# Nanobody design against pseudouridine synthase

Target, pseudouridine synthase: MPKLILLNKPFDVLCQFTDGEGRATLADFVDQKGYYPAGRLDRDSEGLVVLTDHGPLQAVIADPKHKLPKTYLVQVEGEVTDEALAQLQQGVILNDGPTLPGDARRIDEPAWLWARDPPVRFRQAIPTSWLELTIREGRNRQVRRMTAATGFPTLRLIRWAVGPWTLEGLDPGAWRFAEAEGMVTGFTKPQRHPHPTHGRPRSSNPRSRSR

Starting nanobody (VHH): EVQLLESGGGLVQAGDSLRLSCAASGRTFSIDYMGWFRQAPGKEREFVAAIDLRRGSTYYADSVKGRFTISRDNAKNTVYLQMNSLKPEDTAIYYCAAGFSTGIVDYPDEDYYYYWGQGTQVTVSS

The predicted pose of the binder on its target:
């Protein structure tokens, strides 16, 4: 049976196993031989990285044509508006073309959220707010480009879920094994998890980073 | 929303100097850095120079170091690109770009820039 590794990637960790400049990489957190990322996460993003030792499974998870849903928790600069959320849902015009429709909603800051080092910048006169965004594609820095285009730049980005897999119970820098049986046998929509608004206790950059 | 407007492009001869300007308007409080990119005919867009608006640090592509200088007028939300000793190889559309920092910035990577001007043509004849 193919196995997966679910890693909660910290901020400022390259989503690869080697680096010629001594920066933090996945090797600093995962000691399992033969595993590689099935989809990348930006160096300045946090959260779920899925790794596999199985090529066909990597293709199912990572290939954009399979349109696996990815759910992000996003802290933006400013108080996100209903108009911005509607734009995110319907699709946003980016310089490489319009984005696919997705889900977006306002949430409270997750009460369970770990501290980031370094902290998100603070600007006294400018509030921040949180949203949940689900997309079915992975262009370079796509969530960041989408929210910026609506007027609300991303300050902190956490990938909570990839397909059926989530960060539930997984501390920053920690990882666990997971099973892929449902993904191998057909399409499976991500399981909906309670969000922080309900009191519930998941990224170079070298140039040309692809997603 | 942030809007960027380039000016100062034109036709010059090799060895001449030219100064580009980029004025930022709108929600400029969100901008942490600005830069210049260029695209020559038939080529990919490439990084030229950037300035961090908080620290004043500057960054240059190797191909322009020593010839180009990026600067800012703090009072006007404007950045400048002073281009000296121009070569025919500098012929391109020059784009102003702006971004915001999450704690890490890769200044040469255009994917870190979220606001873009329409571009201004610079042509350097021999």
């Amino acid at each position: 049976m193919p196995k997966l590794i679910l890693l909660n990637k910290p901020f400022d960790v390259l989503c690869q196993f080697t680096d010629g400049e001594g920066r933090a990489t996945l090797a600093d957190f995962v000691d399992q031989k033969g595993y590689y990322p099935a989809g990348r996460l930006d160096r300045d993003s946090e959260g779920l990285v899925v790794l596999t030792d199985h090529g066909p499974l990597q293709a199912v998870i990572a290939d954009p044509k399979h349109k696996l849903p990815k759910t992000y928790l996003v802290q933006v600069e400013g108080e996100v508006t209903d108009e911005a959320l509607a734009q995110l849902q319907q699709g946003v015009i980016l310089n490489d073309g319009p984005t696919l429709p997705g889900d977006a909603r306002r949430i409270d800051e997750p009460a369970w959220l770990w501290a980031r080092d370094p902290p998100v910048r603070f600007r006294q006169a400018i509030p921040t707010s949180w949203l949940e965004l689900t997309i079915r594609e992975g262009r370079n820095r796509q969530v960041r480009r989408m929210t910026a285009a609506t007027g609300f730049p991303t300050l902190r980005l956490i990938r909570w879920a990839v397909g059926p897999w989530t960060l539930e119970g997984l501390d920053p820098g920690a990882w666990r094994f997971a099973e892929a049986e449902g993904m191998v046998t057909g399409f499976t929509k991500p399981q909906r998890h309670p969000h922080p608004t309900h009191g519930r206790p998941r990224s170079s950059n070298p140039r040309s980073r692809s997603r | 929303e942030v809007q960027l407007l380039e000016s100062g492009g034109g036709l010059v001869q090799a060895g001449d100097s030219l100064r580009l300007s980029c004025a930022a308007s709108g929600r400029t409080f969100s901008i942490d850095y600005m830069g210049w990119f260029r695209q020559a005919p038939g080529k990919e867009r490439e990084f030229v120079a950037a300035i961090d608006l908080r620290r004043g640090s500057t960054y240059y592509a190797d191909s322009v170091k020593g010839r180009f200088t990026i600067s800012r007028d703090n009072a006007k939300n404007t950045v400048y690109l002073q281009m000296n000793s121009l070569k025919p190889e500098d012929t391109a559309i020059y784009y102003c770009a702006a971004g915001f920092s999450t704690g890490i910035v890769d200044y040469p990577d255009e994917d870190y820039y979220y606001y873009w001007g329409q571009g201004t043509q610079v042509t350097v004849s021999s």

The site on the target is rich in arginine. It combines helix residues Arg144, Arg145 and Ala148, strand residues Glu77 and Leu155, and several loops. These loops carry Arg116, Arg121, Arg123 and Arg141, a patch formed by Phe11, Asp12, Arg43 and Asp44, and the stretch from Gly151 to Thr154. The nanobody meets this surface mainly through CDR1 and CDR3.

Structures and outcomes alike are computed rather than measured, with each effect drawn from a comparison of predicted interfaces. Each trial modifies the working design, meaning the best design so far. Numbering is sequential along each chain and follows no antibody scheme.

## 1. Asp32Met

With the starting design as the baseline, Asp32Met sharply lowers predicted affinity for the target. Binder Asp32, in CDR1, forms salt bridges with target Arg121 and Arg123. With methionine there, the complex has no reliable modelled arrangement, so new contacts cannot be read. Methionine is uncharged, and the likely explanation is that the arginine pair needs an acidic partner. Asp32 stays.

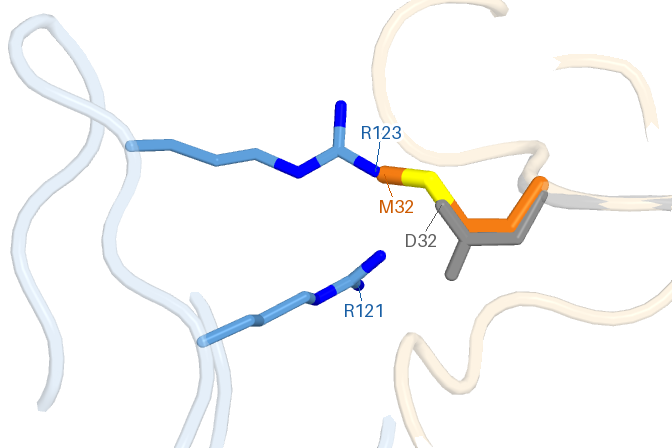
Asp32Met laid onto the earlier design's pose near target Arg121 and Arg123, with the old side chain gray, the new one orange and target residues blue. Dashes in these pictures mark polar contacts in a single prediction; the text goes by what most predictions agree on, which may be fewer bonds.

## 2. Gly103Leu

The Gly103Leu change is predicted to hurt binding. In CDR3, the glycine only grazes target Phe11 and Arg116. Leucine rests against target Pro118, and binder Asp111 gains contact with target Asn140, but binder Thr102 loses its backbone hydrogen bond to target Arg116. A bulky side chain may disturb a loop conformation that glycine permits. The substitution is dropped.

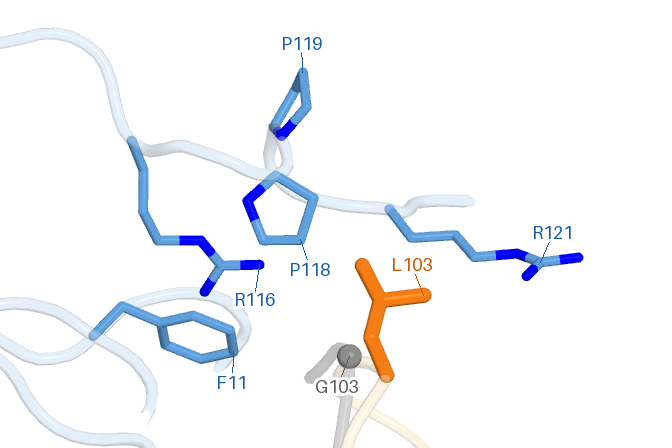
Gly103Leu with target Phe11, Arg116, Pro118, Pro119 and Arg121.

## 3. Glu110Trp

Relative to the working design, Glu110Trp is expected to bind about the same. This CDR3 glutamate has no consistent contact with the target, and even the much larger tryptophan only brushes target Asn95. The position seems too peripheral for its charge or size to matter. Glu110 stays.

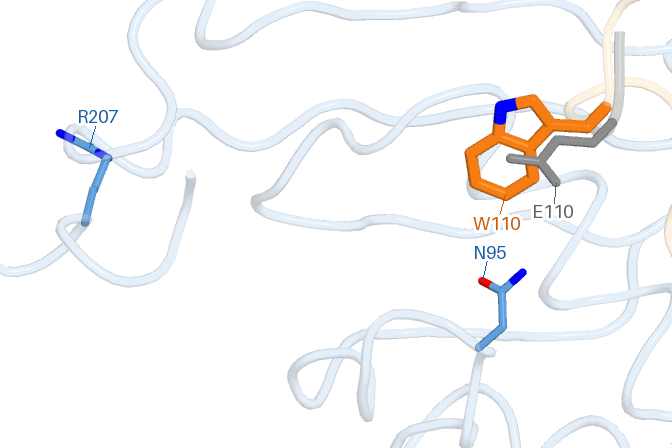
Glu110Trp with target Asn95 and Arg207.

## 4. Tyr112Phe

Against the working design, Tyr112Phe keeps predicted affinity near baseline. Both rings lie against target Arg141 from CDR3. Aromatic rings pair well with arginine, and the tyrosine hydroxyl appears to add little to this contact. The substitution is not carried forward.

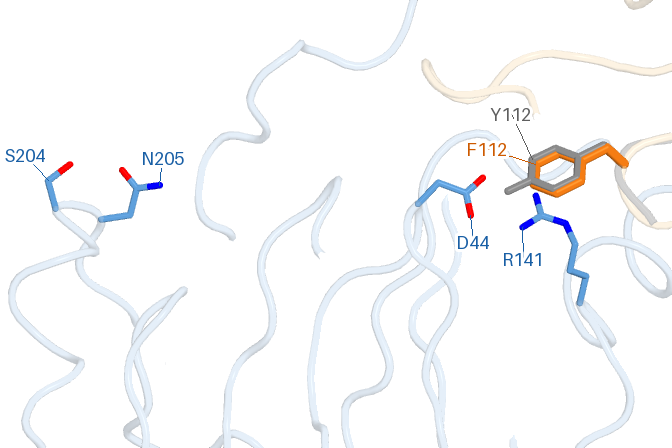
Tyr112Phe with target Asp44, Arg141, Ser204 and Asn205.

## 5. Tyr114Gly + Tyr115Ile

The Tyr114Gly + Tyr115Ile change hurts modelled binding. Binder Tyr114, late in CDR3, hydrogen-bonds to target Arg141 and lies along helix residues Arg144, Arg145 and Ala148. Glycine keeps only faint contact with the last two. At binder position 115, isoleucine sits more firmly on target Ala148 than tyrosine does.

In CDR1, Arg27 loses its hydrogen bond to the backbone of target Gly151, and Phe29 loses its backbone bond to target Arg123. The cost could come from either substitution, perhaps through a looser CDR3 or the shift in CDR1. Neither is kept.

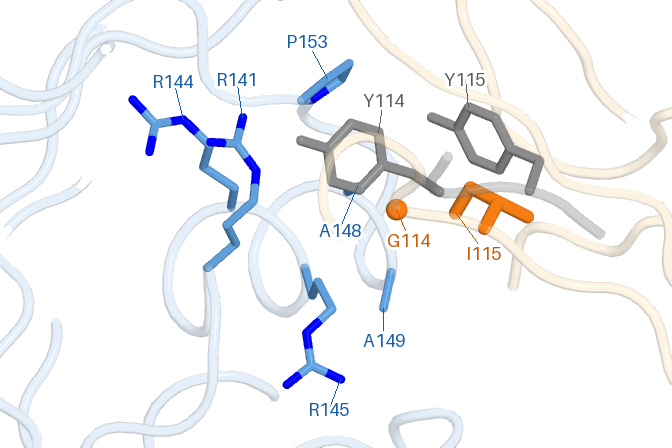
Tyr114Gly + Tyr115Ile with target Arg141, Arg144, Arg145, Ala148, Ala149 and Pro153.

## 6. Ser101Asp

Relative to the working design, Ser101Asp is predicted to bind better. Serine and aspartate alike make only marginal contact with target Arg121 from CDR3. Elsewhere, binder Ser30 gains a backbone hydrogen bond to that arginine, while binder Thr102 loses contact with target Leu155.

The direct contacts do not explain the gain. A negative charge may suit the arginine-rich surroundings even without a salt bridge. Asp101 enters the working design.

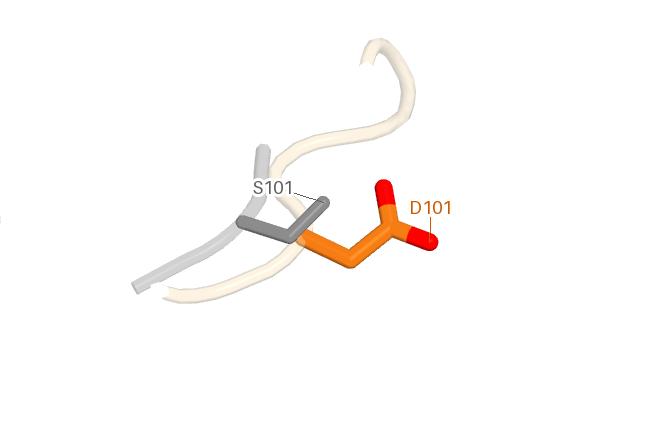
Ser101Asp, with no target residue close enough to be drawn.

## 7. Gly103Arg

With the working design as the baseline, Gly103Arg lowers computed affinity. Where glycine hardly reaches the target, arginine lies against target Phe11 and Pro118 and hydrogen-bonds to the backbone of Pro119. Binder Tyr114 gains contact with the target helix, while binder Ser30 loses its backbone bond to target Arg121.

Leucine and arginine both add contacts here and both fare worse. This suggests that the loop benefits from glycine's small size or backbone freedom. Gly103 stays.

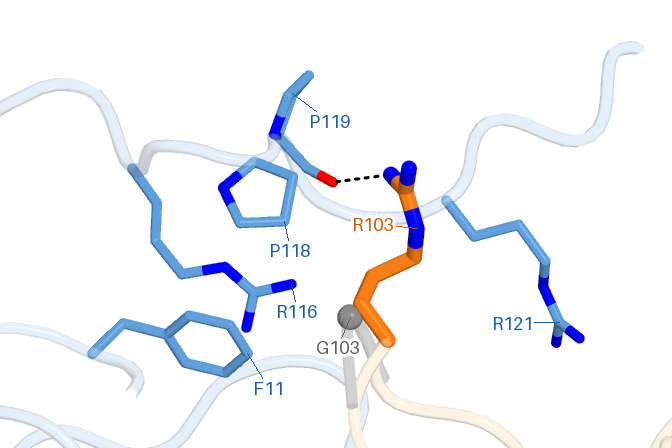
Gly103Arg with target Phe11, Arg116, Pro118, Pro119 and Arg121.

## 8. Phe29Tyr + Tyr112Trp

The Phe29Tyr + Tyr112Trp change is roughly neutral for predicted binding. In CDR1, tyrosine reproduces phenylalanine's backbone hydrogen bond to target Arg123 and its contact with target Ile126. In CDR3, tryptophan presses against target Asp44 and Arg141, which Tyr112 only skims in the working design.

Meanwhile, binder Arg54 in CDR2 comes close to the like charge of target Arg121, and binder Ser30 loses its backbone bond to that residue. Small gains and losses may cancel, or both positions may simply accept another aromatic ring. Neither substitution is kept.

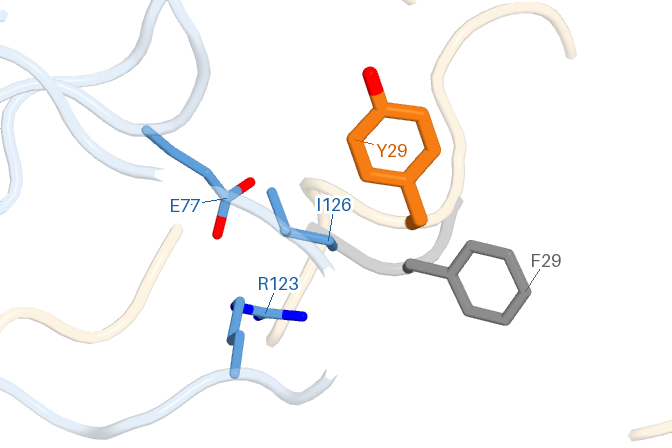
Phe29Tyr with target Glu77, Arg123 and Ile126.

## 9. Thr102Trp + Ile104Asn

Relative to the working design, Thr102Trp + Ile104Asn is expected to bind far worse. Binder Thr102 hydrogen-bonds to target Asp44 and, through its backbone, to target Arg116. Binder Ile104 nestles against target Phe11, Asp12, Arg43 and Asp44.

The variant cannot be placed on the target with confidence. Tryptophan may be too large for position 102, and asparagine may be too polar to replace isoleucine's nonpolar surface, but the trial cannot separate these effects. Both are dropped.

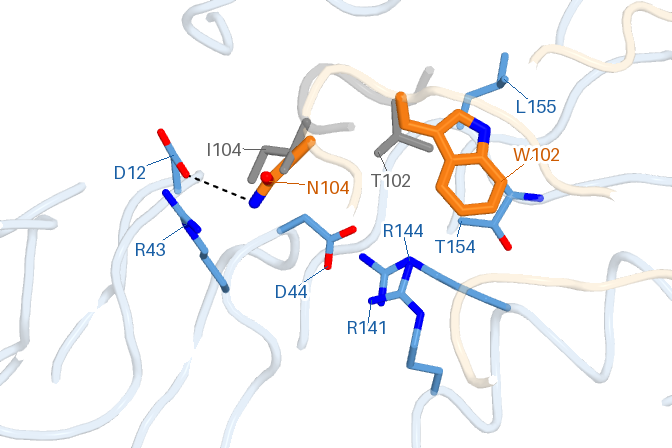
Thr102Trp + Ile104Asn with target Asp12, Arg43, Asp44, Arg141, Arg144, Thr154 and Leu155.

## 10. Phe100Val

Measured against no experiment but the modelled baseline of the working design, Phe100Val raises predicted affinity. The CDR3 phenylalanine covers target Pro153, Thr154 and Leu155, whereas valine contacts only Pro153. Other binder residues move into contact with the target: Asp32 with Arg121, Thr102 with Leu155, and Tyr114 with Arg145.

A compact nonpolar side chain plausibly lets the surrounding residues settle closer, so one residue can touch less while the whole interface fits better. Val100 joins Asp101 in the working design.

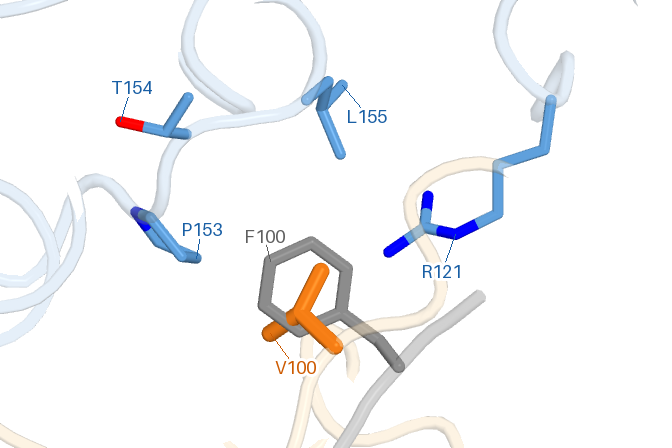
Phe100Val with target Arg121, Pro153, Thr154 and Leu155.

## 11. Tyr114Ser

The Tyr114Ser change is about neutral for modelled binding. Serine gives up the hydrogen bond to target Arg141 and the contacts along the helix, leaving a light touch on target Ala148. Binder Thr102 also loses contact with target Leu155.

The contacts would suggest a penalty and do not explain its absence. The ring appears dispensable in this design, so its removal alone may not account for trial 5. Tyr114 stays, since serine brings no gain.

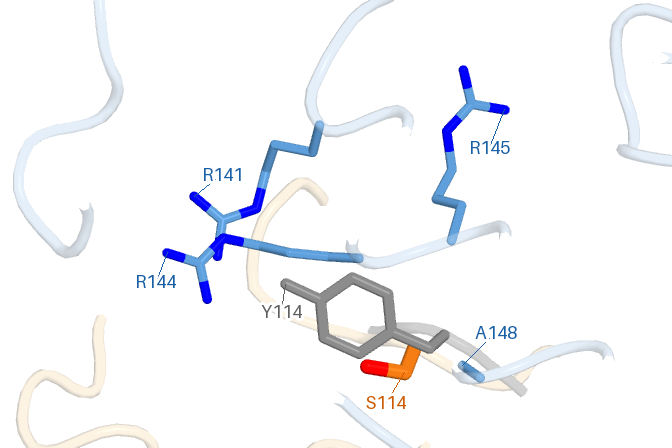
Tyr114Ser with target Arg141, Arg144, Arg145 and Ala148.

## 12. Arg27Glu

Relative to the working design, Arg27Glu is predicted to bind worse. This CDR1 arginine hydrogen-bonds to the backbone of target Gly151, while glutamate finds no lasting target contact. Glutamate is shorter and cannot donate a hydrogen bond to a backbone carbonyl, which may explain the loss. Adding an acid does not help everywhere around this basic site. Arg27 stays.

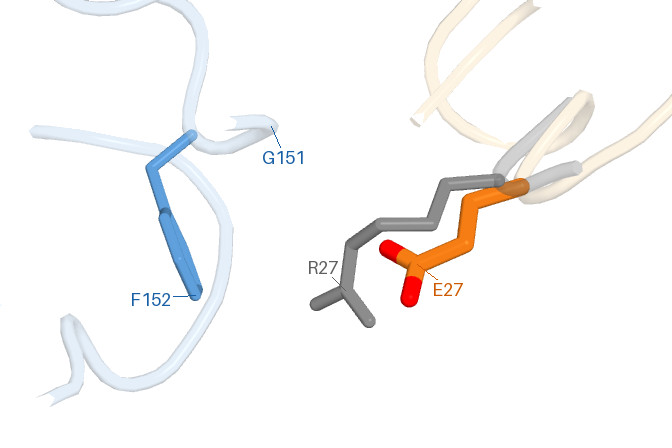
Arg27Glu with target Gly151 and Phe152.

## 13. Asp32Asn + Ile104Ser

With the working design as the baseline, Asp32Asn + Ile104Ser greatly lowers predicted affinity, and no dependable bound structure emerges. Asparagine keeps the shape of binder Asp32 but lacks the charge for salt bridges with target Arg121 and Arg123. Serine removes most of the surface that binder Ile104 sets against target Phe11, Asp12, Arg43 and Asp44.

The result agrees with trials 1 and 9, although either substitution could be responsible. Both are dropped.

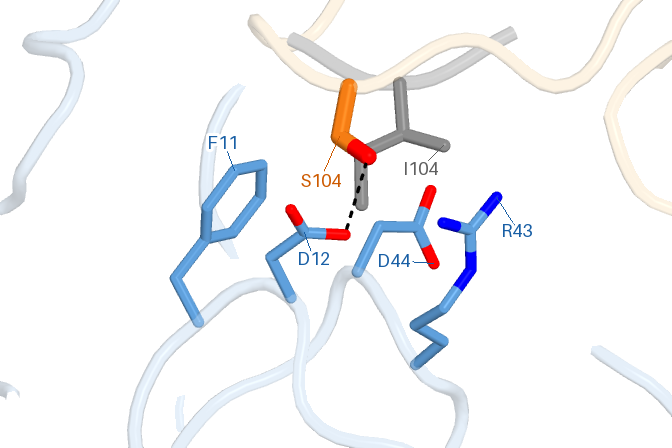
Ile104Ser with target Phe11, Asp12, Arg43 and Asp44.

## 14. Ile31Phe + Thr102Glu

The Ile31Phe + Thr102Glu change is predicted to help binding. At CDR1 position 31, both side chains only graze target Arg123. At CDR3 position 102, glutamate keeps the backbone hydrogen bond to target Arg116 and the contact with Leu155. It adds salt bridges to target Arg141 and Arg144 and lies against Arg144 and Thr154. In exchange, threonine's hydrogen bond to target Asp44 gives way to a close approach of like charges.

CDR1 also rearranges. Binder Phe29 leaves target Arg123 and Ile126 for Glu77, Gly151 and Pro153, and binder Arg27 loses its bond to target Gly151. The new salt bridges are a plausible source of the gain, but neither substitution is tested alone. Both enter the working design.

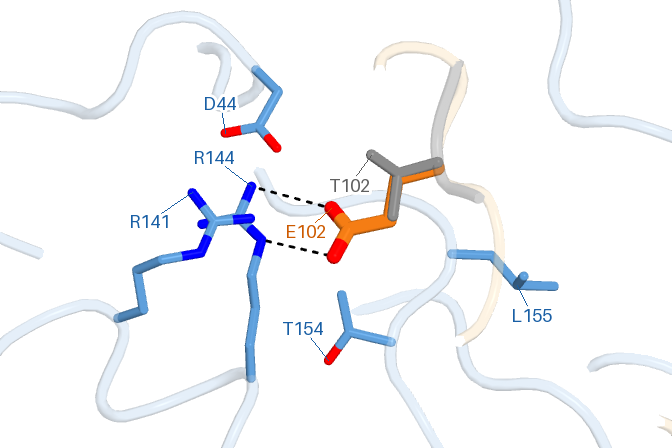
Thr102Glu with target Asp44, Arg141, Arg144, Thr154 and Leu155.

## 15. Ser30Phe + Asp111Phe

Relative to the working design, Ser30Phe + Asp111Phe is expected to bind much the same. In CDR1, Phe30 rests on target Glu77 and Pro153, where serine makes only glancing contacts. Binder Phe29 moves off target Gly151 and Pro153 and back to Ile126.

In CDR3, Phe111 loses aspartate's hydrogen bond to target Asn140, keeps the backbone bond to Arg141, and lies against both residues and Arg145. Binder Tyr112 gains a hydrogen bond to target Arg141. The rings seem to trade one set of contacts for another, and neither is kept.

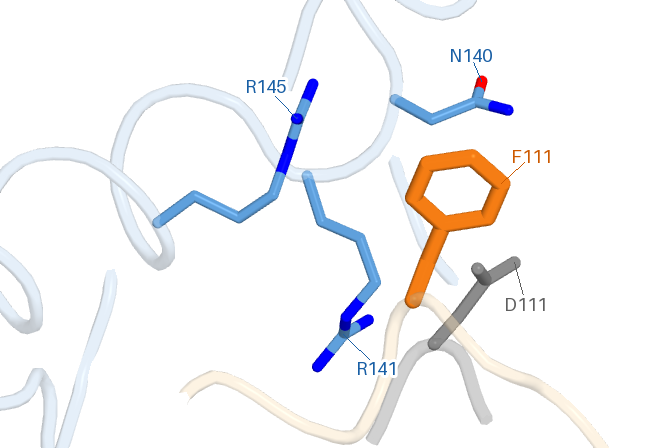
Asp111Phe with target Asn140, Arg141 and Arg145.

## 16. Tyr112Phe

Against the current working design, Tyr112Phe leaves computed affinity close to baseline. Either ring leans on target Arg141, as in trial 4. The hydroxyl still seems unimportant now that binder Glu102 also engages this arginine. Tyr112 stays.

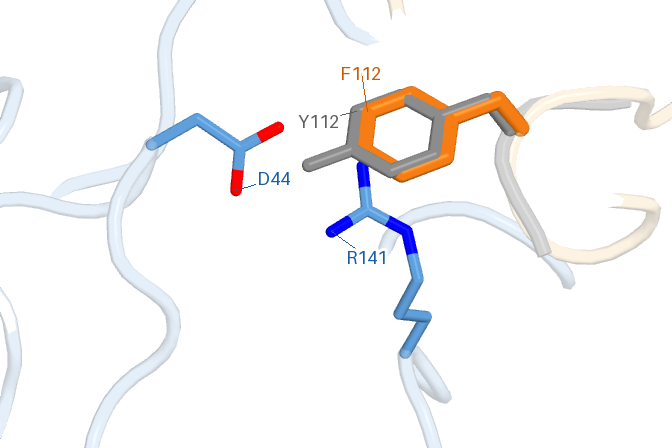
Tyr112Phe with target Asp44 and Arg141.

## 17. Ser30Ala + Tyr115Phe

The Ser30Ala + Tyr115Phe change is essentially neutral for predicted binding. Alanine, like serine, makes only slight contact with target Glu77, Arg121, Arg123 and Ile126. At binder position 115, phenylalanine loses the hydrogen bond to the backbone of target Ala148, but still rests on that residue and also reaches Pro153. Neither hydroxyl appears essential, and neither substitution is carried forward.

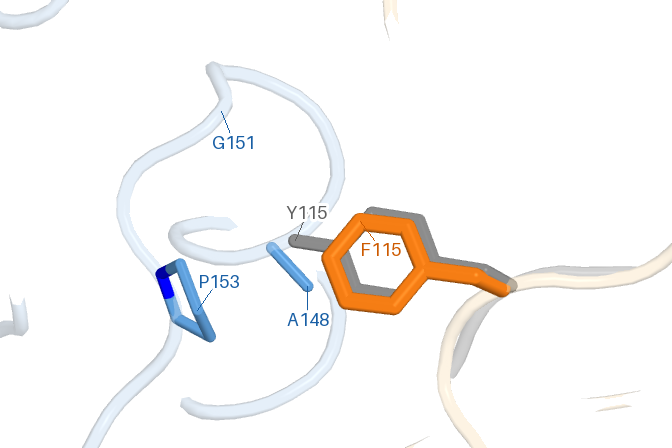
Tyr115Phe with target Ala148, Gly151 and Pro153.

## Final design

The best design overall comes from trial 14 and carries Ile31Phe + Phe100Val + Ser101Asp + Thr102Glu. It is predicted to bind far better than the starting nanobody, with a confidently modelled interface.

Final sequence: EVQLLESGGGLVQAGDSLRLSCAASGRTFSFDYMGWFRQAPGKEREFVAAIDLRRGSTYYADSVKGRFTISRDNAKNTVYLQMNSLKPEDTAIYYCAAGVDEGIVDYPDEDYYYYWGQGTQVTVSS

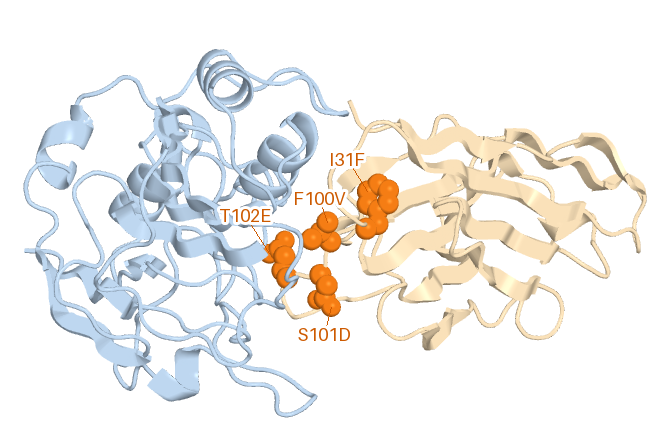
The whole final complex, with the target pale blue, the binder pale orange and the side chains that differ from the start as orange spheres.

## What this target wants from a binder

The predictions favor acidic side chains placed near the target's arginines. Binder Asp32 pairs with target Arg121 and Arg123, and has the clearest support. Binder Glu102 pairs with target Arg141 and Arg144, though it shares its gain with Phe31. Aspartate is also favored at binder position 101, without a salt bridge.

Around these charges, the predictions favor a compact nonpolar residue at binder position 100 against target Pro153, and glycine at 103. They also support keeping binder Ile104 against the target's Phe11 patch, although it is only ever replaced alongside another residue. Binder positions 29, 30, 110, 111, 112, 114 and 115 each tolerate at least one substitution without gaining from it.

The changes to avoid in the binder are neutralizing Asp32, adding bulk at 103, making 104 small or polar, and reversing the charge at 27. Extra contacts alone are a poor guide to predicted affinity at this site, where well-placed charge and room for CDR3 to settle appear to matter more.